# Substitutions in a nanobody against a DUF2281 protein

The target is a DUF2281 domain-containing protein from Actinomycetes.

Target sequence: MTAQRQTWLVSLDLPIEAPTPAEAVAQFWDYLRELGPDELPAFVSPVEDELAMQAYVGGEQHDLDPEDDD

Starting nanobody sequence: EVQLVESGGGLVQPGGSLTLSCAASGSVFNLIYMAWYRQAPGKKRELVAGILLSGRTNYMDSVKGRFTISRDNAKNSVYLQMNSLRAEDTAVYYCAALALDLGGDPRRKDYWGQGTLVTVSS

Co-folded model of the target and the binder:
Amino acid sequence: MTAQRQTWLVSLDLPIEAPTPAEAVAQFWDYLRELGPDELPAFVSPVEDELAMQAYVGGEQHDLDPEDDD
Amino acid sequence: EVQLVESGGGLVQPGGSLTLSCAASGSVFNLIYMAWYRQAPGKKRELVAGILLSGRTNYMDSVKGRFTISRDNAKNSVYLQMNSLRAEDTAVYYCAALALDLGGDPRRKDYWGQGTLVTVSS
């Protein structure tokens, strides 16, 4: 039985403060290059099931950590 | 600094509805993901629903079709509309958020509210 390939929707929401949209996009790419997957959370779901979204950091699924509440 | 304050919990009969609210003090645009978790006595805390700044959502299977998460960035608030409530939905519900401060240290920080109790009982 051959594993089926699946299409995933992967997104990254970066809140960037900049004077123009063009500058915000430039900063977005700078952050991606400088910080990478170990720092930036990527959110992934099957394209057909957006309700199954999960967060990934450093290649592993990330849950919010309740042990260090403020 | 972000603080999360939940409201809207209470006692409700099976089949009833309740709306939970969570107000964030501080900048909502840094809260890239907001979520509701719940914990019943003697059980592990579990994710109920979450929502991104973009509006993308996720739900645990047992609440799909019954619960709806939404956020209002202008009011710095996230909501959980709970319909068709069941006894197994009884729990303390916590608002949680992931903040991403791109210039900060730490760059990622989790915030939790104090919880609001939902009791579903006849």

All structures and binding effects described here are computed predictions, not experimental measurements.

## 1. F29V/L98I/R108Y

What happens when the binder takes on F29V/L98I/R108Y?

Prediction: The variant is tolerated, and the starting design remains the parent sequence. In CDR3, Y108 gives up arginine's hydrogen bonds to the backbone of target D38 and E39 but lies against target E39, P41 and V57. Residue 98 shifts from target P41 to F43 and L64, while V29 in CDR1 has no lasting contact. The new packing may offset the lost bonds.

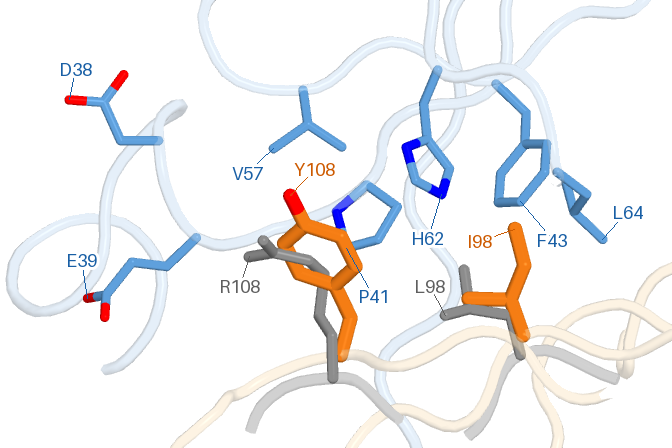
R108Y and L98I, with old side chains gray and new ones orange, among blue target residues including E39, P41, F43 and L64. Each close-up shows one of several predicted models, with close polar atoms joined by dashes; some don't hold up in repeat predictions, and the text doesn't count them.

## 2. T57S

Does removing a methyl group from CDR2 with T57S matter?

Prediction: T57S is tolerated but is not carried forward. Either side chain only grazes target E50, L51 and M53. Binder R56 adds a hydrogen bond to the backbone of target L9, and binder N58 reaches target L51, without a net benefit.

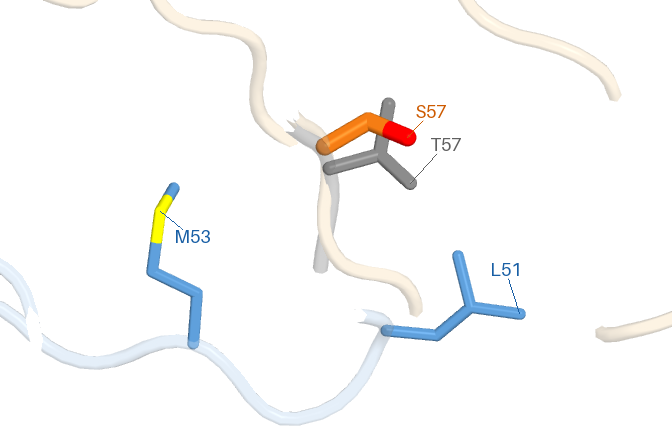
T57S beside target L51 and M53.

## 3. R56E/L98I/L100Y

How does R56E/L98I/L100Y compare with the parent sequence?

Prediction: This combination is damaging and is dropped. The binder can no longer be placed reliably on the target. In the parent sequence, CDR2's R56 hydrogen-bonds to target S11, S45 and the F43 backbone, while binder L98 and L100 rest on target P41. Glutamate cannot donate those bonds, making R56E a plausible cause, though its effect is not isolated.

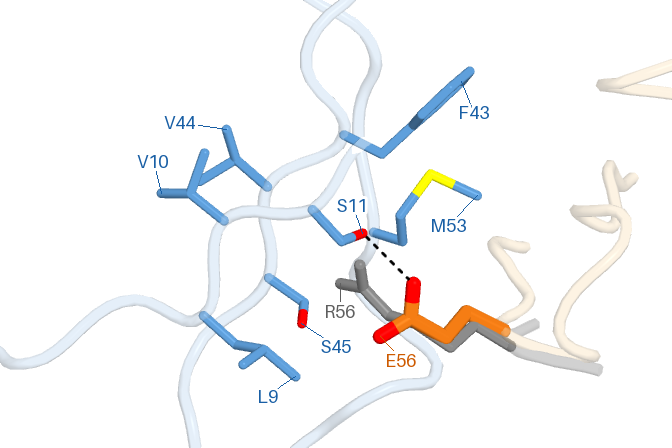
R56E near target L9, S11, F43, S45 and M53.

## 4. L52M

What does the more flexible side chain of L52M do in CDR2?

Prediction: Methionine is tolerated, leaving the parent sequence unchanged. It keeps leucine's packing against target F43 and M53 and also reaches target D13. A nonpolar contact with a carboxylate probably offers little.

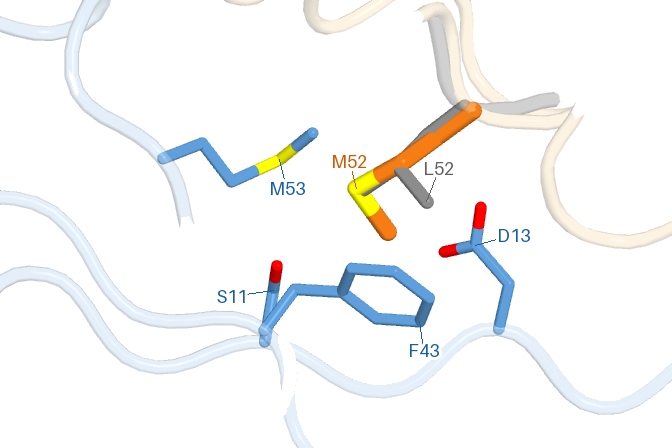
L52M with target S11, D13, F43 and M53.

## 5. L52M/R108N/Y111N

What if two CDR3 substitutions join it, giving L52M/R108N/Y111N?

Prediction: Together they are damaging, and none is kept. No dependable bound structure emerges. L52M was tolerated alone and binder Y111 has no stable target contact, so suspicion falls on R108N: asparagine may be too short to replace arginine against target D38, E39, P41 and V57. An effect of Y111N on loop shape is also possible.

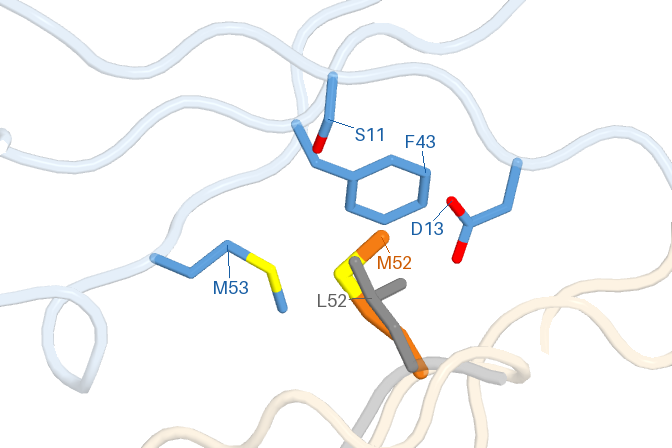
The L52M substitution of this variant, beside target D13, F43 and M53.

## 6. F29Y/L52K/L98I

How does F29Y/L52K/L98I, with one substitution in each CDR, fare?

Prediction: The variant is advantageous and becomes the parent sequence. K52 retains the contacts with target F43 and M53, adding a hydrogen bond to target S11 and a salt bridge with D13. Lysine suits such a boundary, offering a hydrocarbon stem to the nonpolar patch and a charged tip to its polar edge.

Binder I98 touches target L64 as well as P41, and Y29 makes no persistent contact. Elsewhere, framework R45 gains a salt bridge with target D65, while binder S54 loses its backbone bond to target D13. K52 is an appealing explanation, but the credit belongs to the three substitutions jointly.

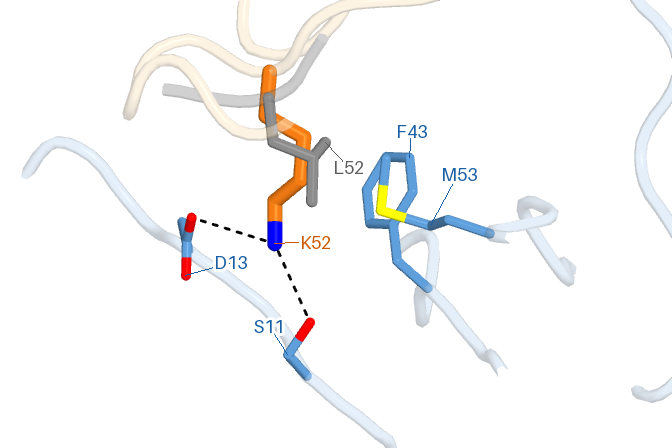
L52K among target S11, D13, F43 and M53.

## 7. Y33M/K52L/L102I

What follows from Y33M/K52L/L102I?

Prediction: The effect is severely damaging, so the parent sequence stands. The complex cannot be modelled with confidence. K52L removes the group that bonds to target S11 and D13, and Y33M takes a CDR1 ring away from target F43. L102I reshapes a CDR3 residue that fits against target L14, P15 and Y31. The starting design had a defined interface with L52, so the reversion is unlikely to explain everything.

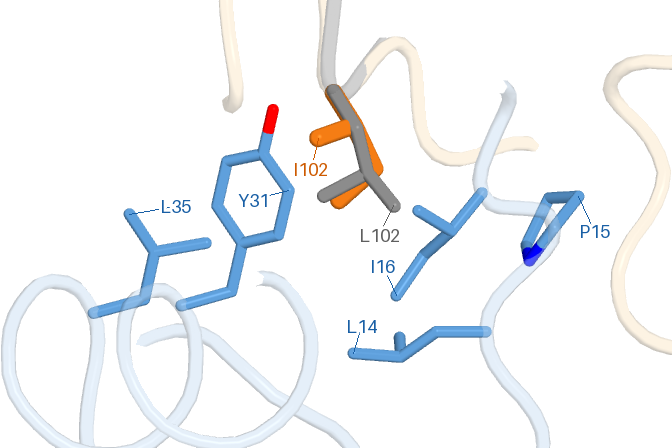
L102I near target L14, P15, I16, Y31 and L35.

## 8. Y33F/S54A/A96T

Y33F/S54A/A96T removes two hydroxyls and adds one: what is the result?

Prediction: It is damaging and is set aside. Binder F33 contacts target F43 and now L64, A54 skims target D13 as serine did, and T96 stays against target L64. Binder R56 loses its hydrogen bond to target S11. These small shifts do not identify the responsible substitution.

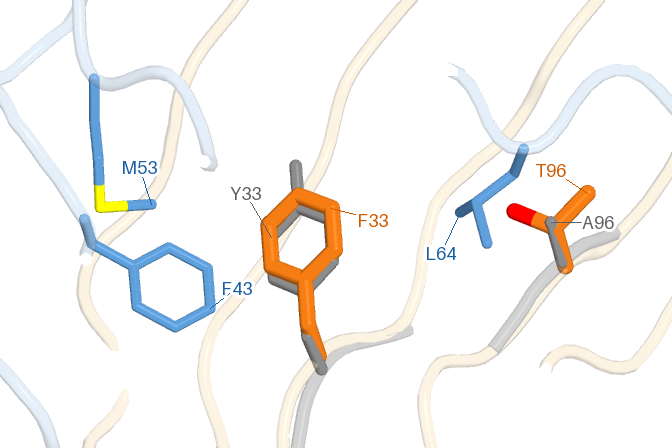
Y33F and A96T with target F43, M53 and L64.

## 9. T57V

What comes of trading a hydroxyl for a methyl group with T57V?

Prediction: T57V is advantageous and enters the parent sequence. Like threonine, valine only brushes target E50, L51 and M53, so the contacts do not explain the gain. Since serine made no difference here, a fully nonpolar, branched side chain may help by supporting the binder's own strand.

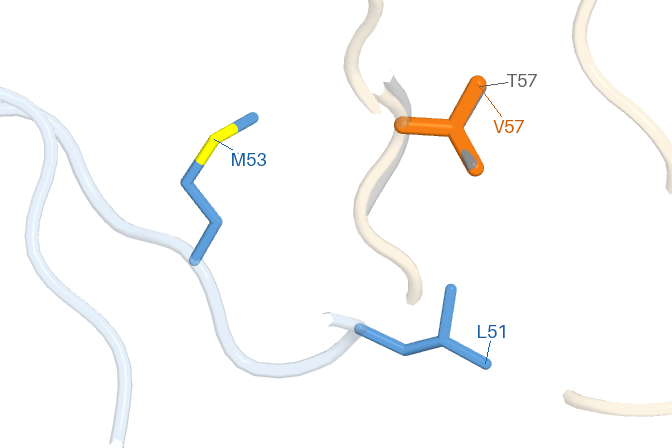
T57V next to target L51 and M53.

## 10. I32V/L53D/L100N

How does the interface respond to I32V/L53D/L100N?

Prediction: The variant is strongly damaging and is discarded. Its position on the target becomes uncertain. All three original residues make nonpolar contacts: binder I32 with target P15 and P41, binder L53 with target P15, and binder L100 with target L40. Shrinking one and making two polar probably strips hydrophobic cover from these target loops.

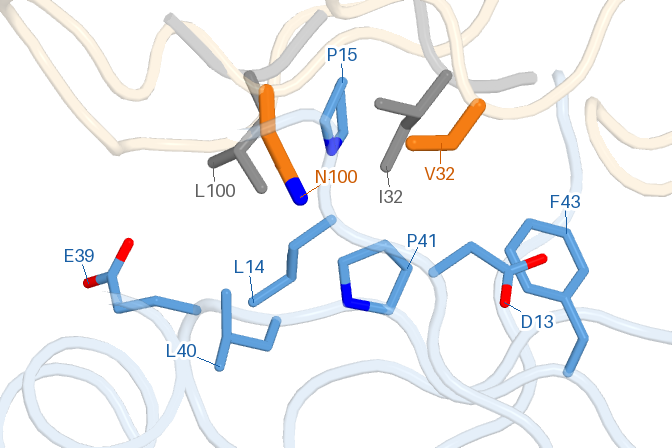
L100N and I32V near target residues including P15, L40 and P41.

## 11. R108Y

What does R108Y do on its own?

Prediction: It is tolerated, and the parent sequence keeps arginine. Tyrosine loses the hydrogen bonds to target E39 and H62, but maintains packing against target E39 and V57 and adds P41. As in variant 1, a broad ring seems able to compensate for lost polar contacts.

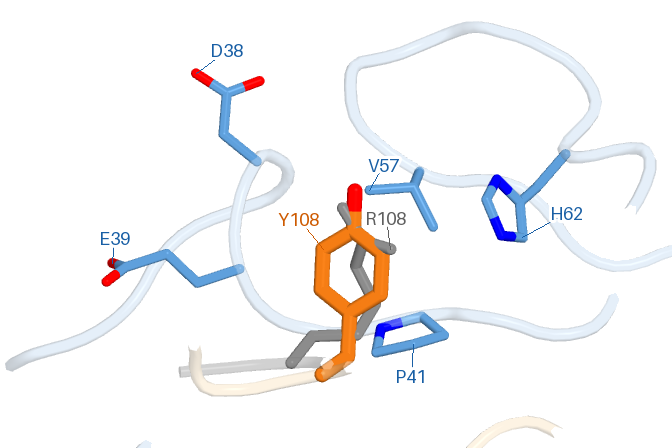
R108Y among target D38, E39, P41, V57 and H62.

## 12. L53D

What is the effect of L53D alone?

Prediction: This CDR2 substitution is damaging and is not retained. Leucine's contact with target P15 gives way to a negative charge close to target D13, and the two carboxylates probably repel. Binder R107 and R108 also lose interactions with target E39. The damage is smaller than in variant 10, suggesting that I32V, L100N or both contributed there.

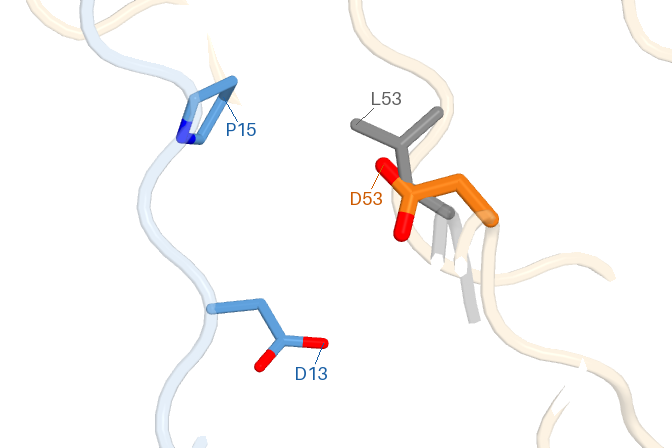
L53D beside target D13 and P15.

## 13. Y33F

Does Y33F matter without its earlier companions?

Prediction: Y33F is damaging by itself, so tyrosine stays. Both rings lie against target F43 and L64, and the direct contacts reveal no role for the hydroxyl. Framework Y37 moves its hydrogen bond from the backbone of target L64 to that of D63, hinting at an indirect effect. Y33F could therefore account for the outcome of variant 8.

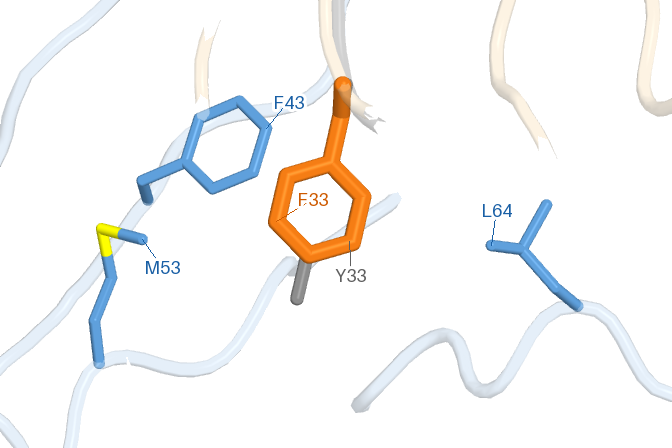
Y33F with target F43, M53 and L64.

## 14. R56L

What happens when R56L makes this CDR2 position nonpolar?

Prediction: Leucine is damaging, and arginine is retained. R56 hydrogen-bonds to target S45 and the E50 backbone while lying along target M53; leucine keeps only a glancing contact with M53. Together with variant 3, this suggests a need for a long hydrogen-bond donor.

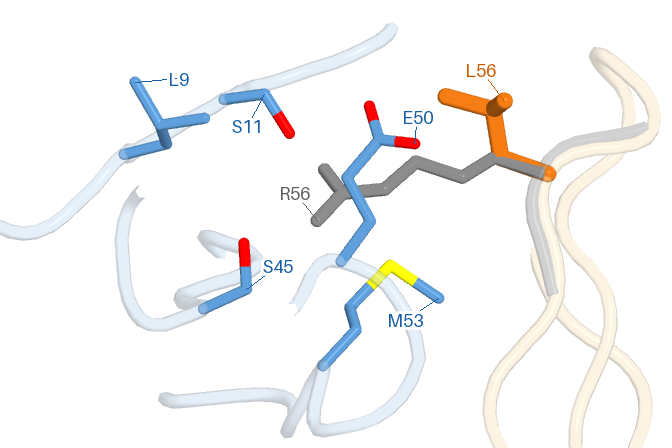
R56L near target L9, S11, S45, E50 and M53.

## 15. R108K

How does the charge-preserving R108K compare with the parent sequence?

Prediction: R108K is damaging and goes no further. Lysine touches target V57 and H62 but loses the contacts with target E39 and the hydrogen bond to H62. Binder I98 also slips off target P41. Because uncharged tyrosine is tolerated, a large, flat end group appears more important here than positive charge.

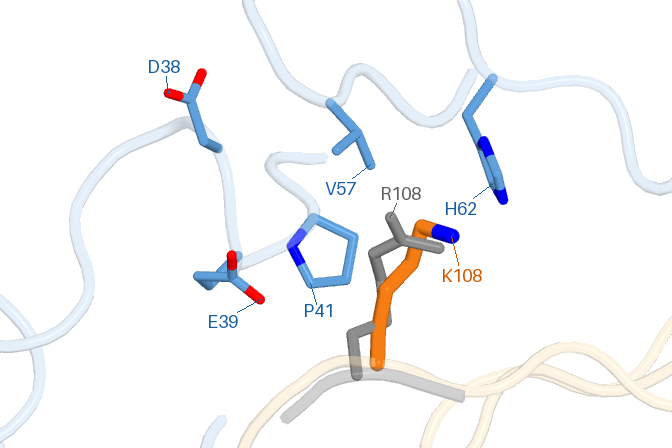
R108K among target D38, E39, P41, V57 and H62.

## 16. P106N

What does replacing a CDR3 proline through P106N do?

Prediction: The substitution is advantageous and joins the parent sequence. Asparagine rests against target L35, in a helix, just as proline did. The backbone hydrogen bond to target Y31 passes from binder L102 to G103. Binder R108 gains contact with target P41 and framework K64 with target L51, while binder R107 leaves target E39. Releasing proline's backbone constraint may let the loop settle more favorably.

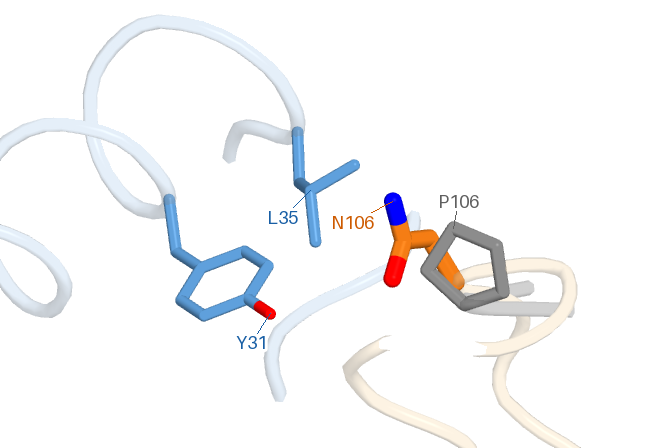
P106N beside target Y31 and L35.

## 17. V28I/N30D/S54G

What is the outcome of V28I/N30D/S54G in CDR1 and CDR2?

Prediction: The set is tolerated but not adopted. Binder residue 28 has no stable target contact in either form, D30 loses asparagine's contact with target P15, and G54 loses serine's hydrogen bond to target D13. Binder K52 also gives up its bond to target S11 and its packing against D13. These contacts may be dispensable, or offset in a way the structure does not reveal.

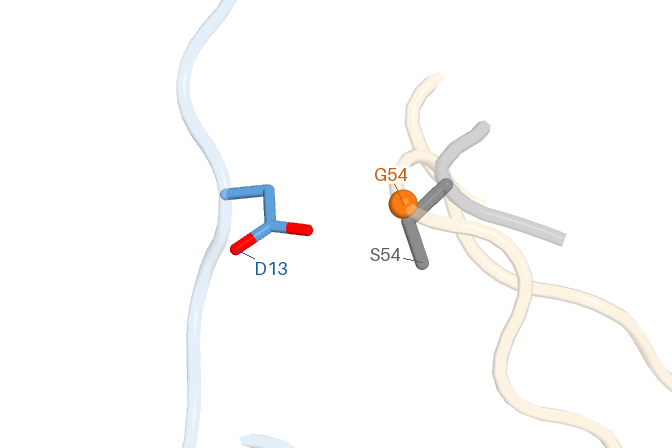
S54G next to target D13.

## What this target wants from a binder

The best design is variant 16, which carries F29Y/L52K/T57V/L98I/P106N. This combination is predicted to be highly advantageous over the start, and its interface is modelled with moderate confidence.

Final sequence: EVQLVESGGGLVQPGGSLTLSCAASGSVYNLIYMAWYRQAPGKKRELVAGIKLSGRVNYMDSVKGRFTISRDNAKNSVYLQMNSLRAEDTAVYYCAAIALDLGGDNRRKDYWGQGTLVTVSS

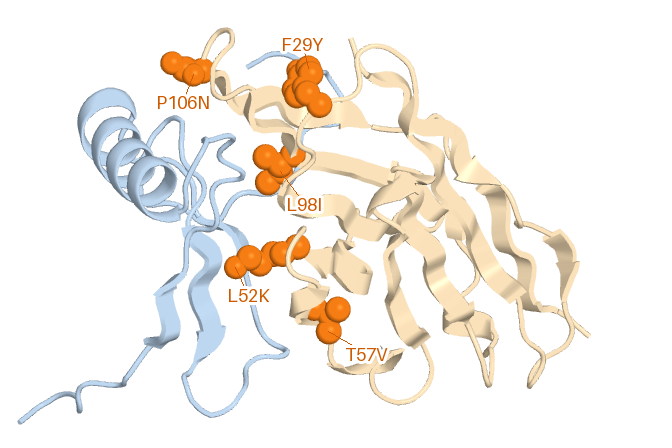
The final complex, with the target pale blue, the binder pale orange and side chains that differ from the start as orange spheres.

In CDR2, the predictions favor long hydrogen-bond donors that cover target M53 and reach its polar neighbors. Binder R56 bonds to target S11, S45 and the E50 backbone, and binder K52 pairs with target D13, although lysine was never tested alone. Nonpolar residues are favored at binder positions 53 and 57: leucine against target P15, and valine with little direct contact.

In CDR1 and CDR3, the models favor Y33 against target F43 and hydrophobic side chains at binder positions 32, 98, 100 and 102, which together cover target L14, P15, Y31, L40, P41 and L64. The evidence for those four comes only from combined substitutions. Binder position 108 suits arginine or tyrosine, and position 106 suits asparagine better than proline. Binder Y37, R45 and W112 meet target L64 to P66, and binder Y59 pairs with the backbone of target L51, but none of these was varied.

The predictions argue against an acid at binder position 53 near target D13, replacing R56 with a side chain that cannot donate hydrogen bonds, and assuming that conservative substitutions such as Y33F and R108K are harmless.